# Side-chain swaps in a minibinder against the leucine-responsive regulatory protein

The target is the leucine-responsive regulatory protein, a bacterial transcription regulator. Its site comprises a helical stretch, an adjacent strand and nearby loops, faced by a 68-residue binder with two helices. All complexes described here are models, and every binding outcome is a prediction drawn from them rather than a measurement.

Target sequence: MIDDIDIQILNILQEKARIPNAEVARQVGMAPSAVLERIRKLEERGIIEGYEVRLNPEPFGQGLTAFITVAATRAGNGRLAGELASITGVQEVHQVAGEDGYLVKLRVAGTTALGRILRDELAAIEGVRSTRTQIVLNTVKETRRIDLENSTGSR

Starting binder sequence: SMSFEGMSREEIEAEIEYQVRQILEAIRYFLENNPDLSEKRRRQLEEWIELEEEDLRERAELRRREAQ

Predicted complex (target, then binder):
């Protein structure tokens, strides 16, 4: 069960995960120890999966984002998914319905690195029937935030 | 998109080259239709085209030498 106070804490953390516990407590009107206990329970229950930094990829020469649709000869084969996930620069691998394949998000330095991955890594994987690649020309929105305002509808 | 199943190594490489050339065409079209791009972004996209065109030329030259 996630109550209204838990939702407030989660929203604060989604906005700024690196925030002093005392400041979270001040914002929700609770003692710091009570906030710590709630956070600990949210972590124990797997509602908070972890903490990470968000990096700007530009200084590291990783400014090209591409999405690759991979049609597979053995849809649902965990070996293929693992091989896709192991490719350097791959950030996401999703098995998608309706096409017996995968959607892969890739971040690399540029078109030459993309071409190398297509030729030397994707085409070399057993069970890849075909690929279709789209490069991102403009990112309008990209977030990992979960919208919690409607989560109370599960009362 | 074409299937890799049943394709030779040469056929796969030709398909990938075609896909890469389509990507470069899309970048050129974007550059032509977005004159207000920042100077940094414009140069980045132009560099991606230049470097990949050089790579494609080198690969084509290697294929010609290996076919002899």
């Amino acid at each position: 069960m996630i109550d209204d106070i838990d939702i407030q804490i989660l929203n604060i953390l989604q906005e700024k995960a690196r925030i002093p516990n005392a400041e979270v407590a001040r914002q929700v009107g609770m003692a710091p120890s009570a906030v710590l206990e709630r956070i600990r329970k949210l972590e124990e229950r797997g509602i908070i999966e972890g903490y990470e930094v968000r990096l700007n990829p530009e200084p590291f020469g990783q400014g090209l984002t591409a999405f690759i649709t991979v049609a597979a000869t053995r849809a649902g084969n965990g070996r293929l998914a693992g091989e896709l996930a192991s490719i350097t620069g791959v950030q996401e691998v999703h098995q998608v319905a309706g096409e017996d394949g995968y959607l892969v998000k890739l971040r690399v330095a540029g078109t030459t690195a993309l071409g190398r991955i297509l030729r030397d890594e994707l085409a070399a994987i057993e069970g890849v029937r075909s690929t279709r690649t789209q490069i991102v020309l403009n990112t309008v929105k990209e977030t990992r935030r979960i919208d919690l305002e409607n989560s109370t509808g599960s009362r | 998109s074409m299937s890799f199943e049943g394709m030779s190594r040469e056929e796969i490489e030709a398909e990938i080259e075609y896909q890469v050339r389509q990507i470069l065409e899309a970048i050129r079209y974007f550059l032509e239709n977005n004159p207000d791009l920042s100077e940094k972004r414009r140069r980045q996209l132009e560099e991606w085209i230049e470097l990949e065109e050089e790579d494609l030329r080198e690969r084509a030259e290697l294929r010609r030498r290996e076919a002899q």

Initially, the binder's N-terminal loop lies beside target Arg129, its first helix runs past target Leu118 and Ile135, and its second helix meets target Thr111 and Arg119. Each variant is made from and compared with the template, the best design so far. Swaps are always in the binder, and residues numbered above 68 always belong to the target.

## Val20 to Tyr

Swapping Val20 to Tyr in the first helix reduces predicted binding. Valine only grazes the target, whereas tyrosine packs against Thr111, Leu114, Gly115 and Leu118 and hydrogen-bonds to the target backbone. However, binder Ile27, Trp48 and Glu52 lose contacts, suggesting that the ring displaces its neighbors.

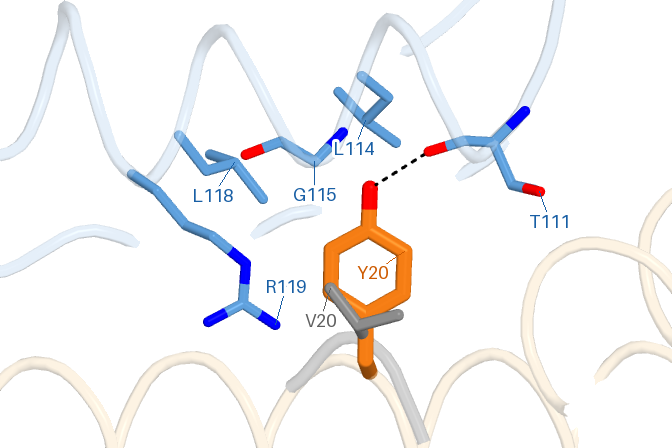
Val20 to Tyr beside Thr111, Leu114, Gly115 and Leu118, with the old side chain gray, the new one orange and target residues blue. In every panel, a dashed line is a polar contact in that particular model; some don't hold up in repeat predictions, and the text doesn't count them.

## Gln19 to Phe and Leu24 to Met

Predicted binding is reduced when Gln19 becomes Phe and Leu24 becomes Met. Phenylalanine packs on Leu118 and Thr133 but cannot supply glutamine's hydrogen bond to the Thr131 backbone. Methionine loses leucine's faint contact with Thr111. Either first-helix swap could be responsible.

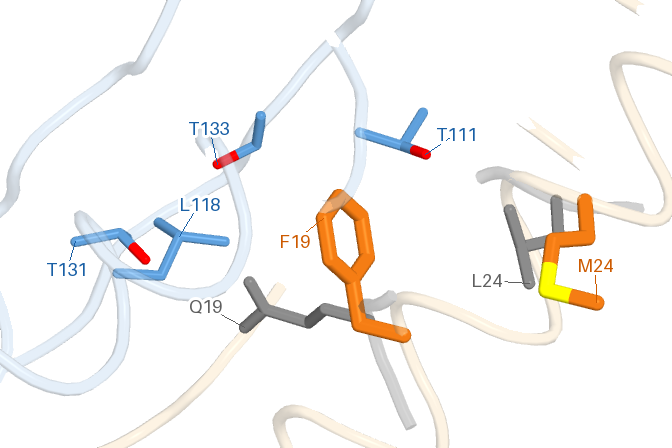
Gln19 to Phe and Leu24 to Met, with target Thr111, Leu118, Thr131 and Thr133.

## Val20 to Leu

With Val20 swapped to Leu, predicted binding is improved. Leucine packs onto Gly115, which valine scarcely reaches. Glycine leaves room on the target helix, and leucine probably fills it without the disruption seen with tyrosine. This variant becomes the template.

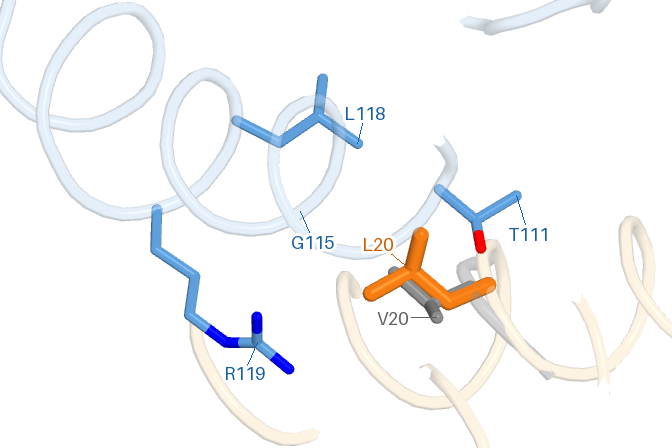
Val20 to Leu, with target Thr111, Gly115, Leu118 and Arg119.

## Gln19 to His and Glu52 to Leu

Together, Gln19 to His and Glu52 to Leu sharply reduce predicted binding. Histidine bonds to the backbone of Thr133 instead of Thr131. In the second helix, leucine keeps glutamate's packing on Thr111 but loses its hydrogen bonds to Thr112. Binder Ile27 and Trp48 also lose contacts, so the cost may be spread across the interface.

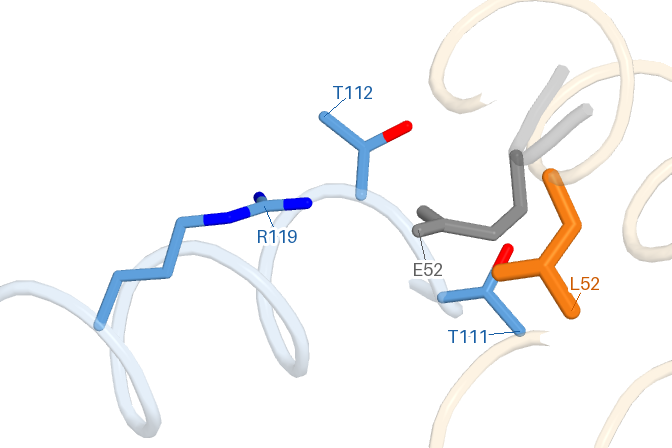
Glu52 to Leu, with target Thr111, Thr112 and Arg119.

## Glu52 to Lys and Arg59 to Glu

The charge reversals Glu52 to Lys and Arg59 to Glu reduce predicted binding. Lysine gives up the contacts with Thr111 and Thr112 and brings a positive charge near Arg119, which is probably unfavorable. Glutamate at 59 removes a similar repulsion, but also arginine's packing on Arg119.

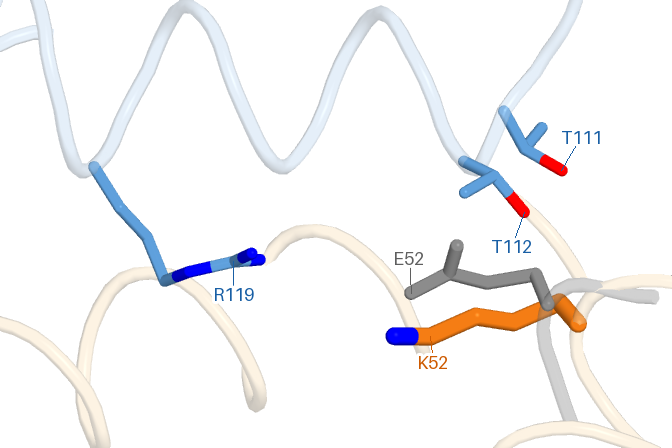
Glu52 to Lys, with target Thr111, Thr112 and Arg119.

## Ser1 to His and Asp55 to Lys

A variant carrying Ser1 to His and Asp55 to Lys has reduced predicted binding. The N-terminal residue merely brushes the target strand in either form. Asp55, in the second helix, packs on Thr112 and forms a salt bridge with Arg119. Lysine does neither, making it the likelier cause.

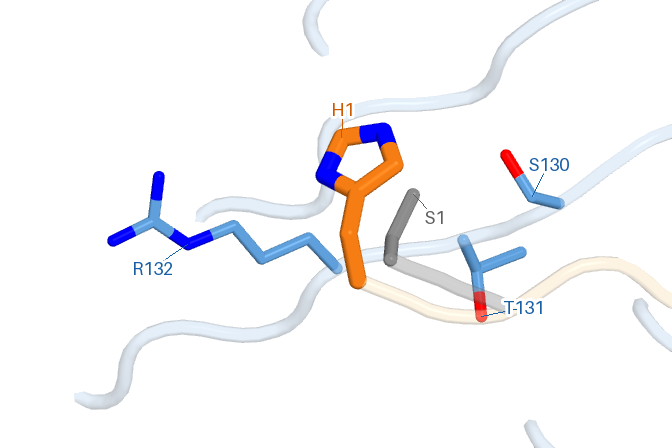
Ser1 to His, with target Ser130, Thr131 and Arg132.

## Arg41 to Leu and Asp55 to Pro

Predicted binding is greatly reduced by Arg41 to Leu with Asp55 to Pro. The binder cannot be placed reliably, so its new contacts are unknown. Leucine cannot replace arginine's hydrogen bond to the Leu137 backbone, while proline removes the charge that pairs with Arg119 and may distort the second helix.

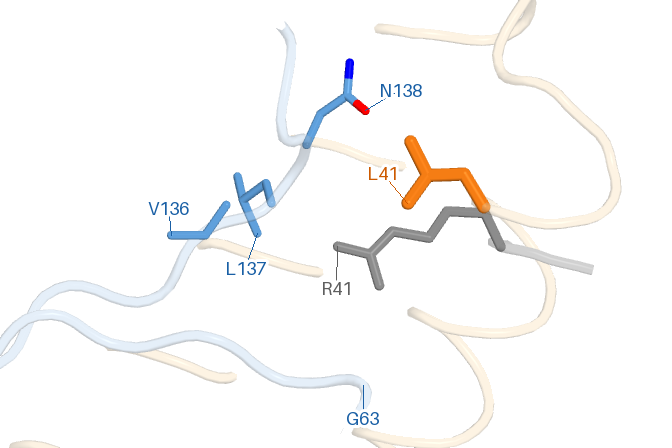
Arg41 to Leu, with target Gly63, Val136, Leu137 and Asn138.

## Phe4 to Val

Swapping Phe4 to Val in the N-terminal loop leaves predicted binding essentially unchanged. Valine retains the packing on Val128 and the backbone-to-backbone hydrogen bond with Arg129, but loses the ring's contacts with Ala123 and Thr131. Binder Gln19 and Ile23 lose contacts too, and why these losses cost so little is unclear. The template keeps Phe4.

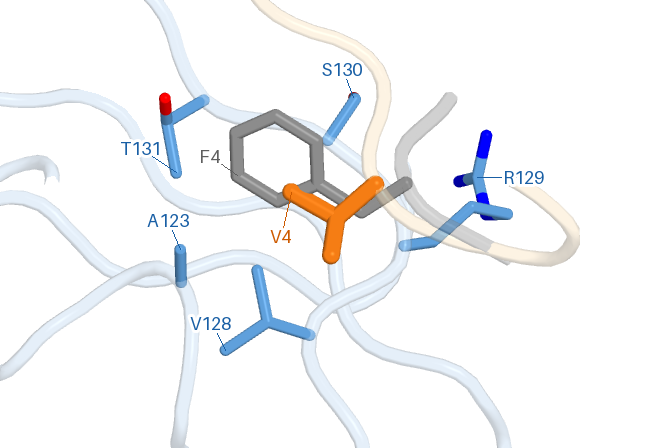
Phe4 to Val, with target Ala123, Val128, Arg129 and Thr131.

## Met2 to Gly and Phe4 to Trp

Combining Met2 to Gly with Phe4 to Trp improves predicted binding. Tryptophan preserves phenylalanine's contacts and extends the packing to Arg129 and Ser130. Position 2 lies only loosely against the target before and after. The broader ring is a plausible cause, although glycine's flexibility may help the loop settle. Both swaps enter the template.

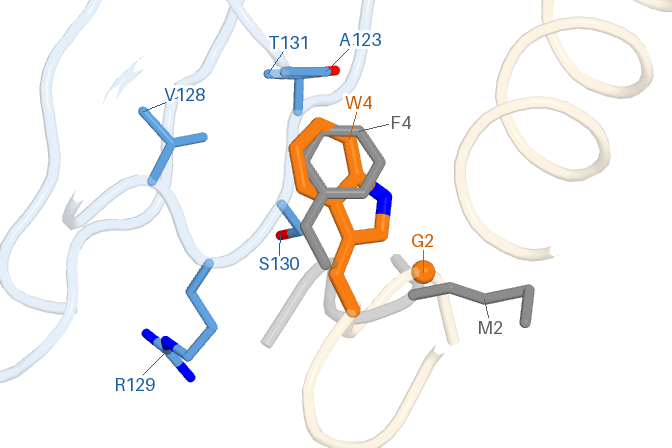
Phe4 to Trp and Met2 to Gly, with target Ala123, Val128, Arg129, Ser130 and Thr131.

## Ile16 to Val and Arg59 to Lys

The conservative pair Ile16 to Val and Arg59 to Lys reduces predicted binding. Valine, in the first helix, still meets Leu118 and Arg119, though with less nonpolar surface. Lysine keeps a positive charge near Arg119 but loses arginine's packing there. Both may loosen the fit around this target residue.

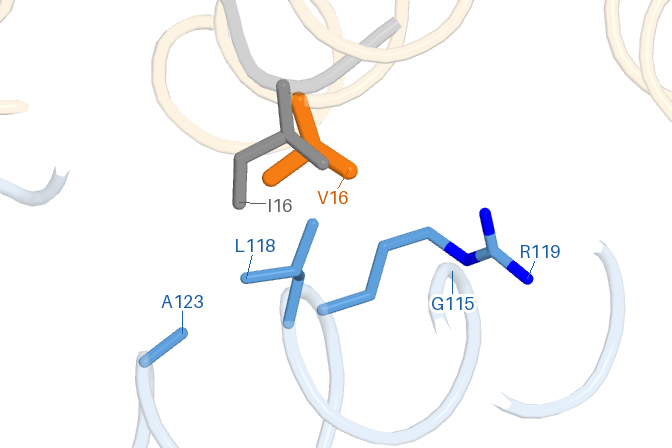
Ile16 to Val, with target Gly115, Leu118, Arg119 and Ala123.

## Ser3 to Met and Trp48 to Leu

When Ser3 becomes Met and Trp48 becomes Leu, predicted binding is strongly reduced. The model gives no dependable placement for the binder. In the template, Ser3 is peripheral, whereas Trp48 packs on target Gly63, Leu64, Gly110 and Thr111 and hydrogen-bonds to the Ala109 backbone. Losing this second-helix ring is the more probable cause.

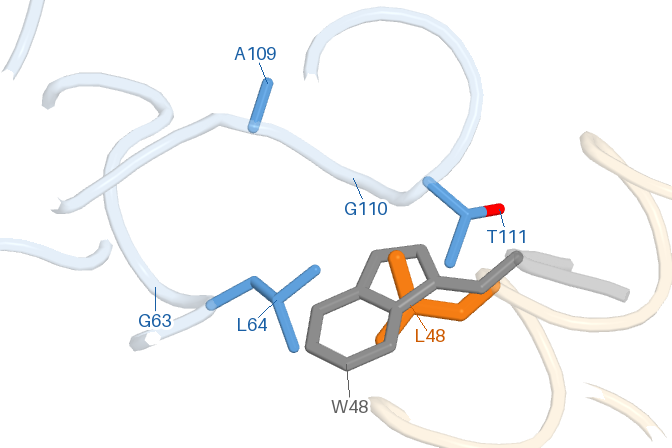
Trp48 to Leu, with target Gly63, Leu64, Ala109, Gly110 and Thr111.

## Glu52 to His and Arg59 to Leu

Glu52 to His with Arg59 to Leu gives much reduced predicted binding. Histidine packs on Thr111 and Thr112 and hydrogen-bonds to Thr111, but glutamate's side-chain bonds to Thr112 are gone. Leucine hardly reaches Arg119, and binder Gln44 loses its bond to target Glu58. The contacts do not clearly account for so large a drop.

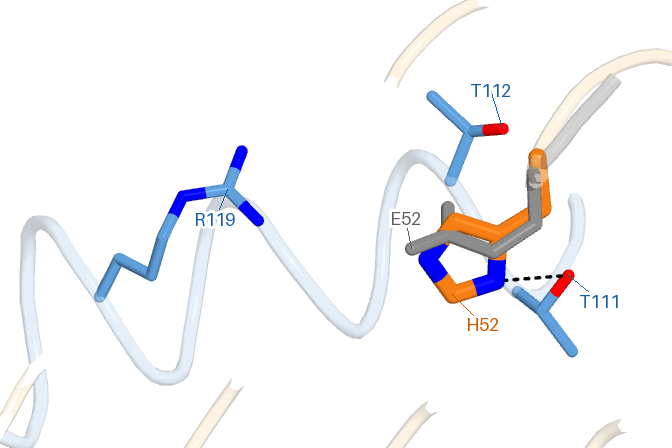
Glu52 to His, with target Thr111, Thr112 and Arg119.

## Glu17 to Asp and Glu52 to Asn

Predicted binding is improved by Glu17 to Asp together with Glu52 to Asn. In the first helix, aspartate forms a salt bridge with Arg119, where glutamate has no lasting contact. Asparagine trades glutamate's side-chain bonds to Thr112 for one to Thr111, and its own backbone bonds to Thr112. Binder Leu24 also gains packing on Thr111. The contributions cannot be separated, and both swaps join the template.

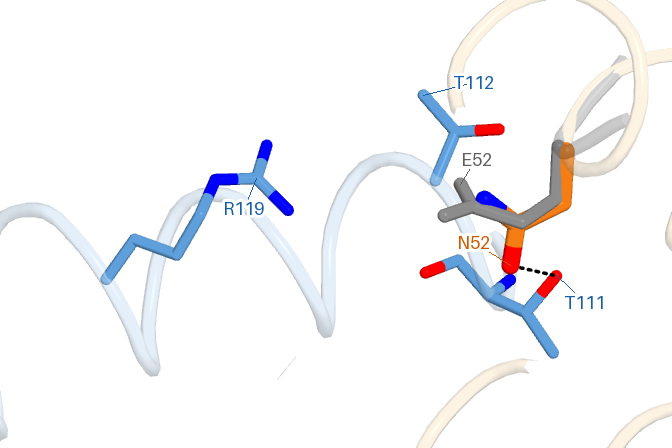
Glu52 to Asn, with target Thr111, Thr112 and Arg119.

## Ile16 to Met

On its own, Ile16 to Met greatly reduces predicted binding. Methionine keeps the packing on Leu118 but not on Arg119. Binder Arg9 and Ile12 gain contacts while Gln44 loses its hydrogen bond, suggesting that the longer, unbranched side chain shifts how the binder sits.

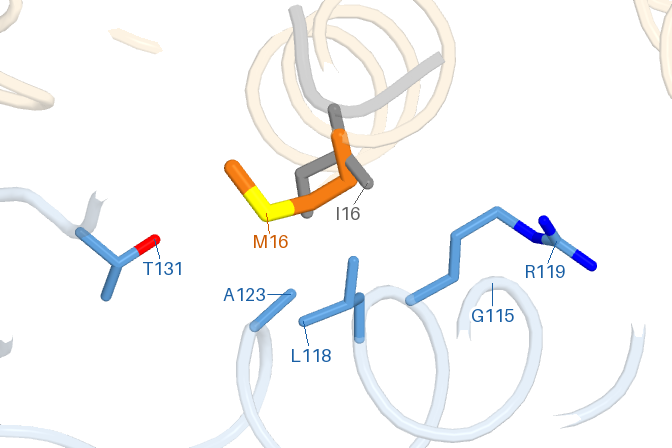
Ile16 to Met, with target Gly115, Leu118, Arg119 and Ala123.

## Trp48 to Tyr and Asp55 to Glu

With Trp48 to Tyr and Asp55 to Glu, predicted binding is reduced. Tyrosine still packs on target Leu64 and Gly110, but loses the packing on target Gly63 and Thr111 and the bond to Ala109. Glutamate keeps aspartate's contacts and adds a salt bridge with Arg116, which apparently does not compensate for the smaller ring.

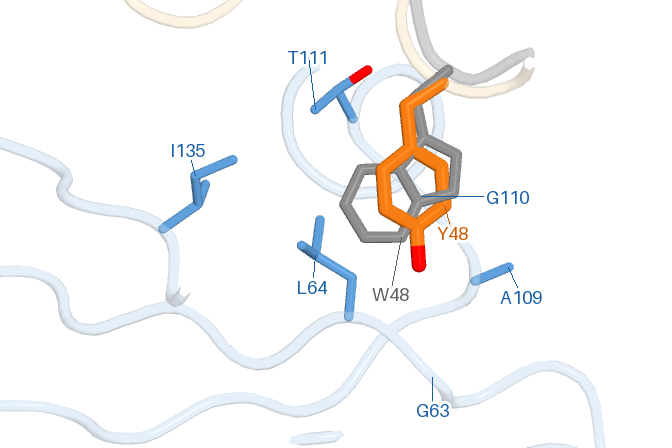
Trp48 to Tyr, with target Gly63, Leu64, Ala109, Gly110 and Thr111.

## Gln44 to Tyr

A large reduction in predicted binding follows the swap of Gln44 to Tyr in the second helix. Glutamine hydrogen-bonds to target Glu58, whereas tyrosine finds no stable partner. Binder Leu20, Ile27 and Asn52 also lose contacts, so the ring may disturb the seating of both helices.

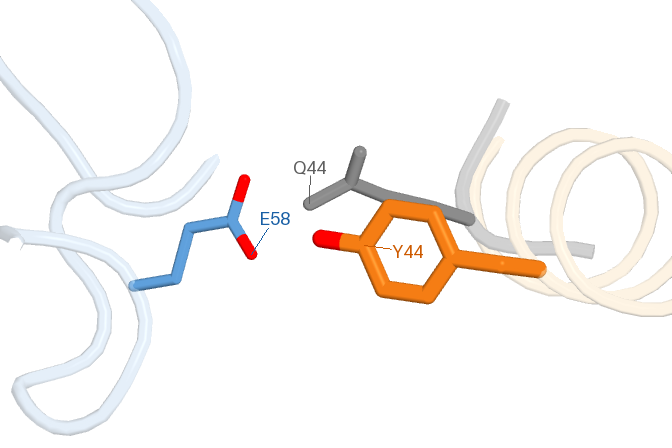
Gln44 to Tyr, with target Glu58.

## Trp4 to Asn

Swapping Trp4 to Asn leaves predicted binding much reduced. Asparagine only skims Arg129, losing the ring's packing and the backbone hydrogen bond. Since valine is tolerated in an earlier template, the loop probably needs a nonpolar anchor more than it needs size.

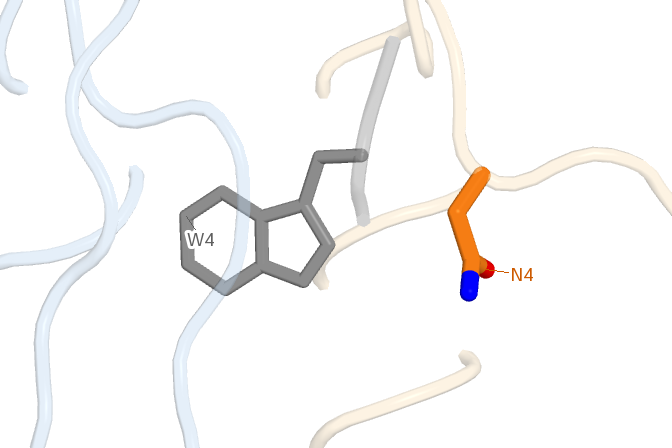
Trp4 to Asn, with the old binder laid onto the new pose and no target residue near enough to draw.

## Phe30 to Asn and Arg41 to Leu

Predicted binding is sharply reduced with Phe30 to Asn and Arg41 to Leu. Both new residues pack on Leu137, as does binder Leu45. However, a small polar group replaces the first-helix ring against this nonpolar residue, and arginine's hydrogen bond to its backbone disappears. Either change could matter.

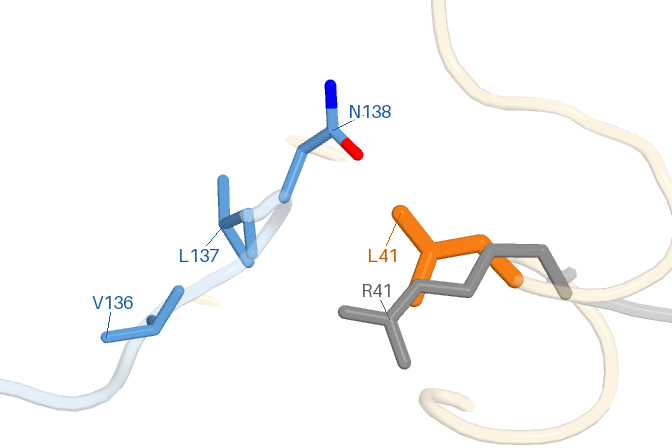
Arg41 to Leu, with target Val136, Leu137 and Asn138.

## Ile27 to Gln and Asn52 to His

Pairing Ile27 to Gln with Asn52 to His strongly reduces predicted binding. Polar glutamine loses isoleucine's packing on Ile135. Histidine keeps the contacts with Thr111 but not the backbone bond to Thr112, and binder Leu24 and Trp48 no longer pack on Thr111. The ring may crowd this spot, though its effect is not isolated.

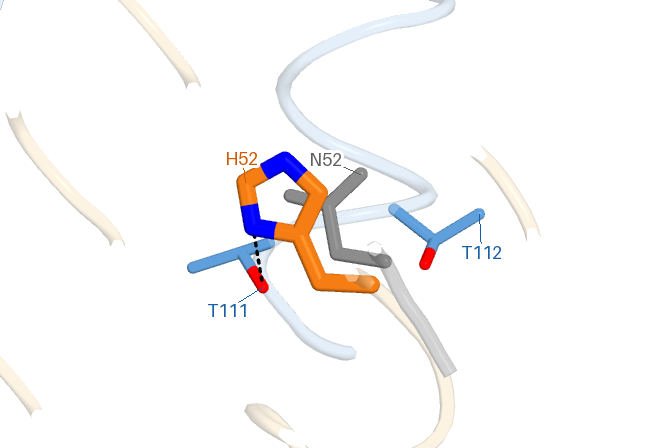
Asn52 to His, with target Thr111 and Thr112.

## The resulting design

The best design carries Met2 to Gly, Phe4 to Trp, Glu17 to Asp, Val20 to Leu and Glu52 to Asn. Its predicted binding is greatly improved over the start, and its interface is modeled with confidence.

Final binder sequence: SGSWEGMSREEIEAEIDYQLRQILEAIRYFLENNPDLSEKRRRQLEEWIELNEEDLRERAELRRREAQ

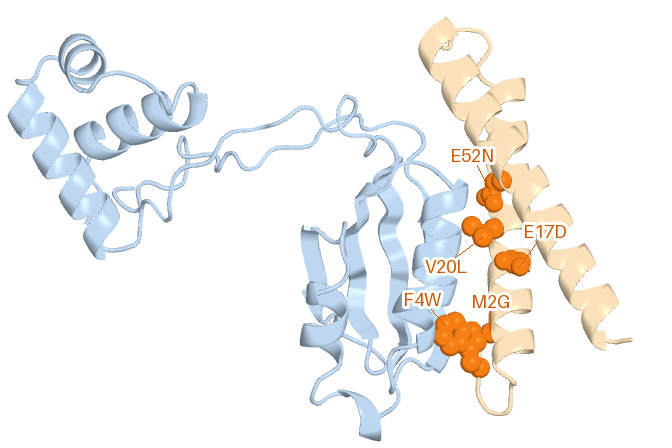
The whole final complex, with the target pale blue, the binder pale orange and side chains that differ from the start as orange spheres.

## What this target wants from a binder

The predictions favor a nonpolar anchor at binder position 4 beside Val128, with tryptophan in the best design. Along the first helix, they favor isoleucine at 16 against Leu118 and Arg119, and leucine at 20 over Gly115. Binder Ile23, Ile27 and Phe30 continue the nonpolar face toward Ile135 and Leu137, while Gln19 bonds to the strand backbone.

On the second helix, the favored arrangement has Trp48 against the loops around target Gly63 and Gly110, Arg41 bonding to the Leu137 backbone, Gln44 meeting target Glu58, and a compact polar asparagine at 52 beside Thr111. Aspartates at 17 and 55 complement Arg119. Binder Arg59 stays despite its like charge, as every variant replacing it fares worse. Apart from Gln44, these second-helix and charge preferences rest on paired swaps and are less certain.

The predictions disfavor tyrosine at 20 or 44, methionine at 16 and asparagine at 4. More tentatively, they argue against smaller residues at 48, polar ones at 27 or 30, leucine at 41, histidine, leucine or lysine at 52, and lysine or proline at 55. New contacts are a poor guide when established ones are lost elsewhere.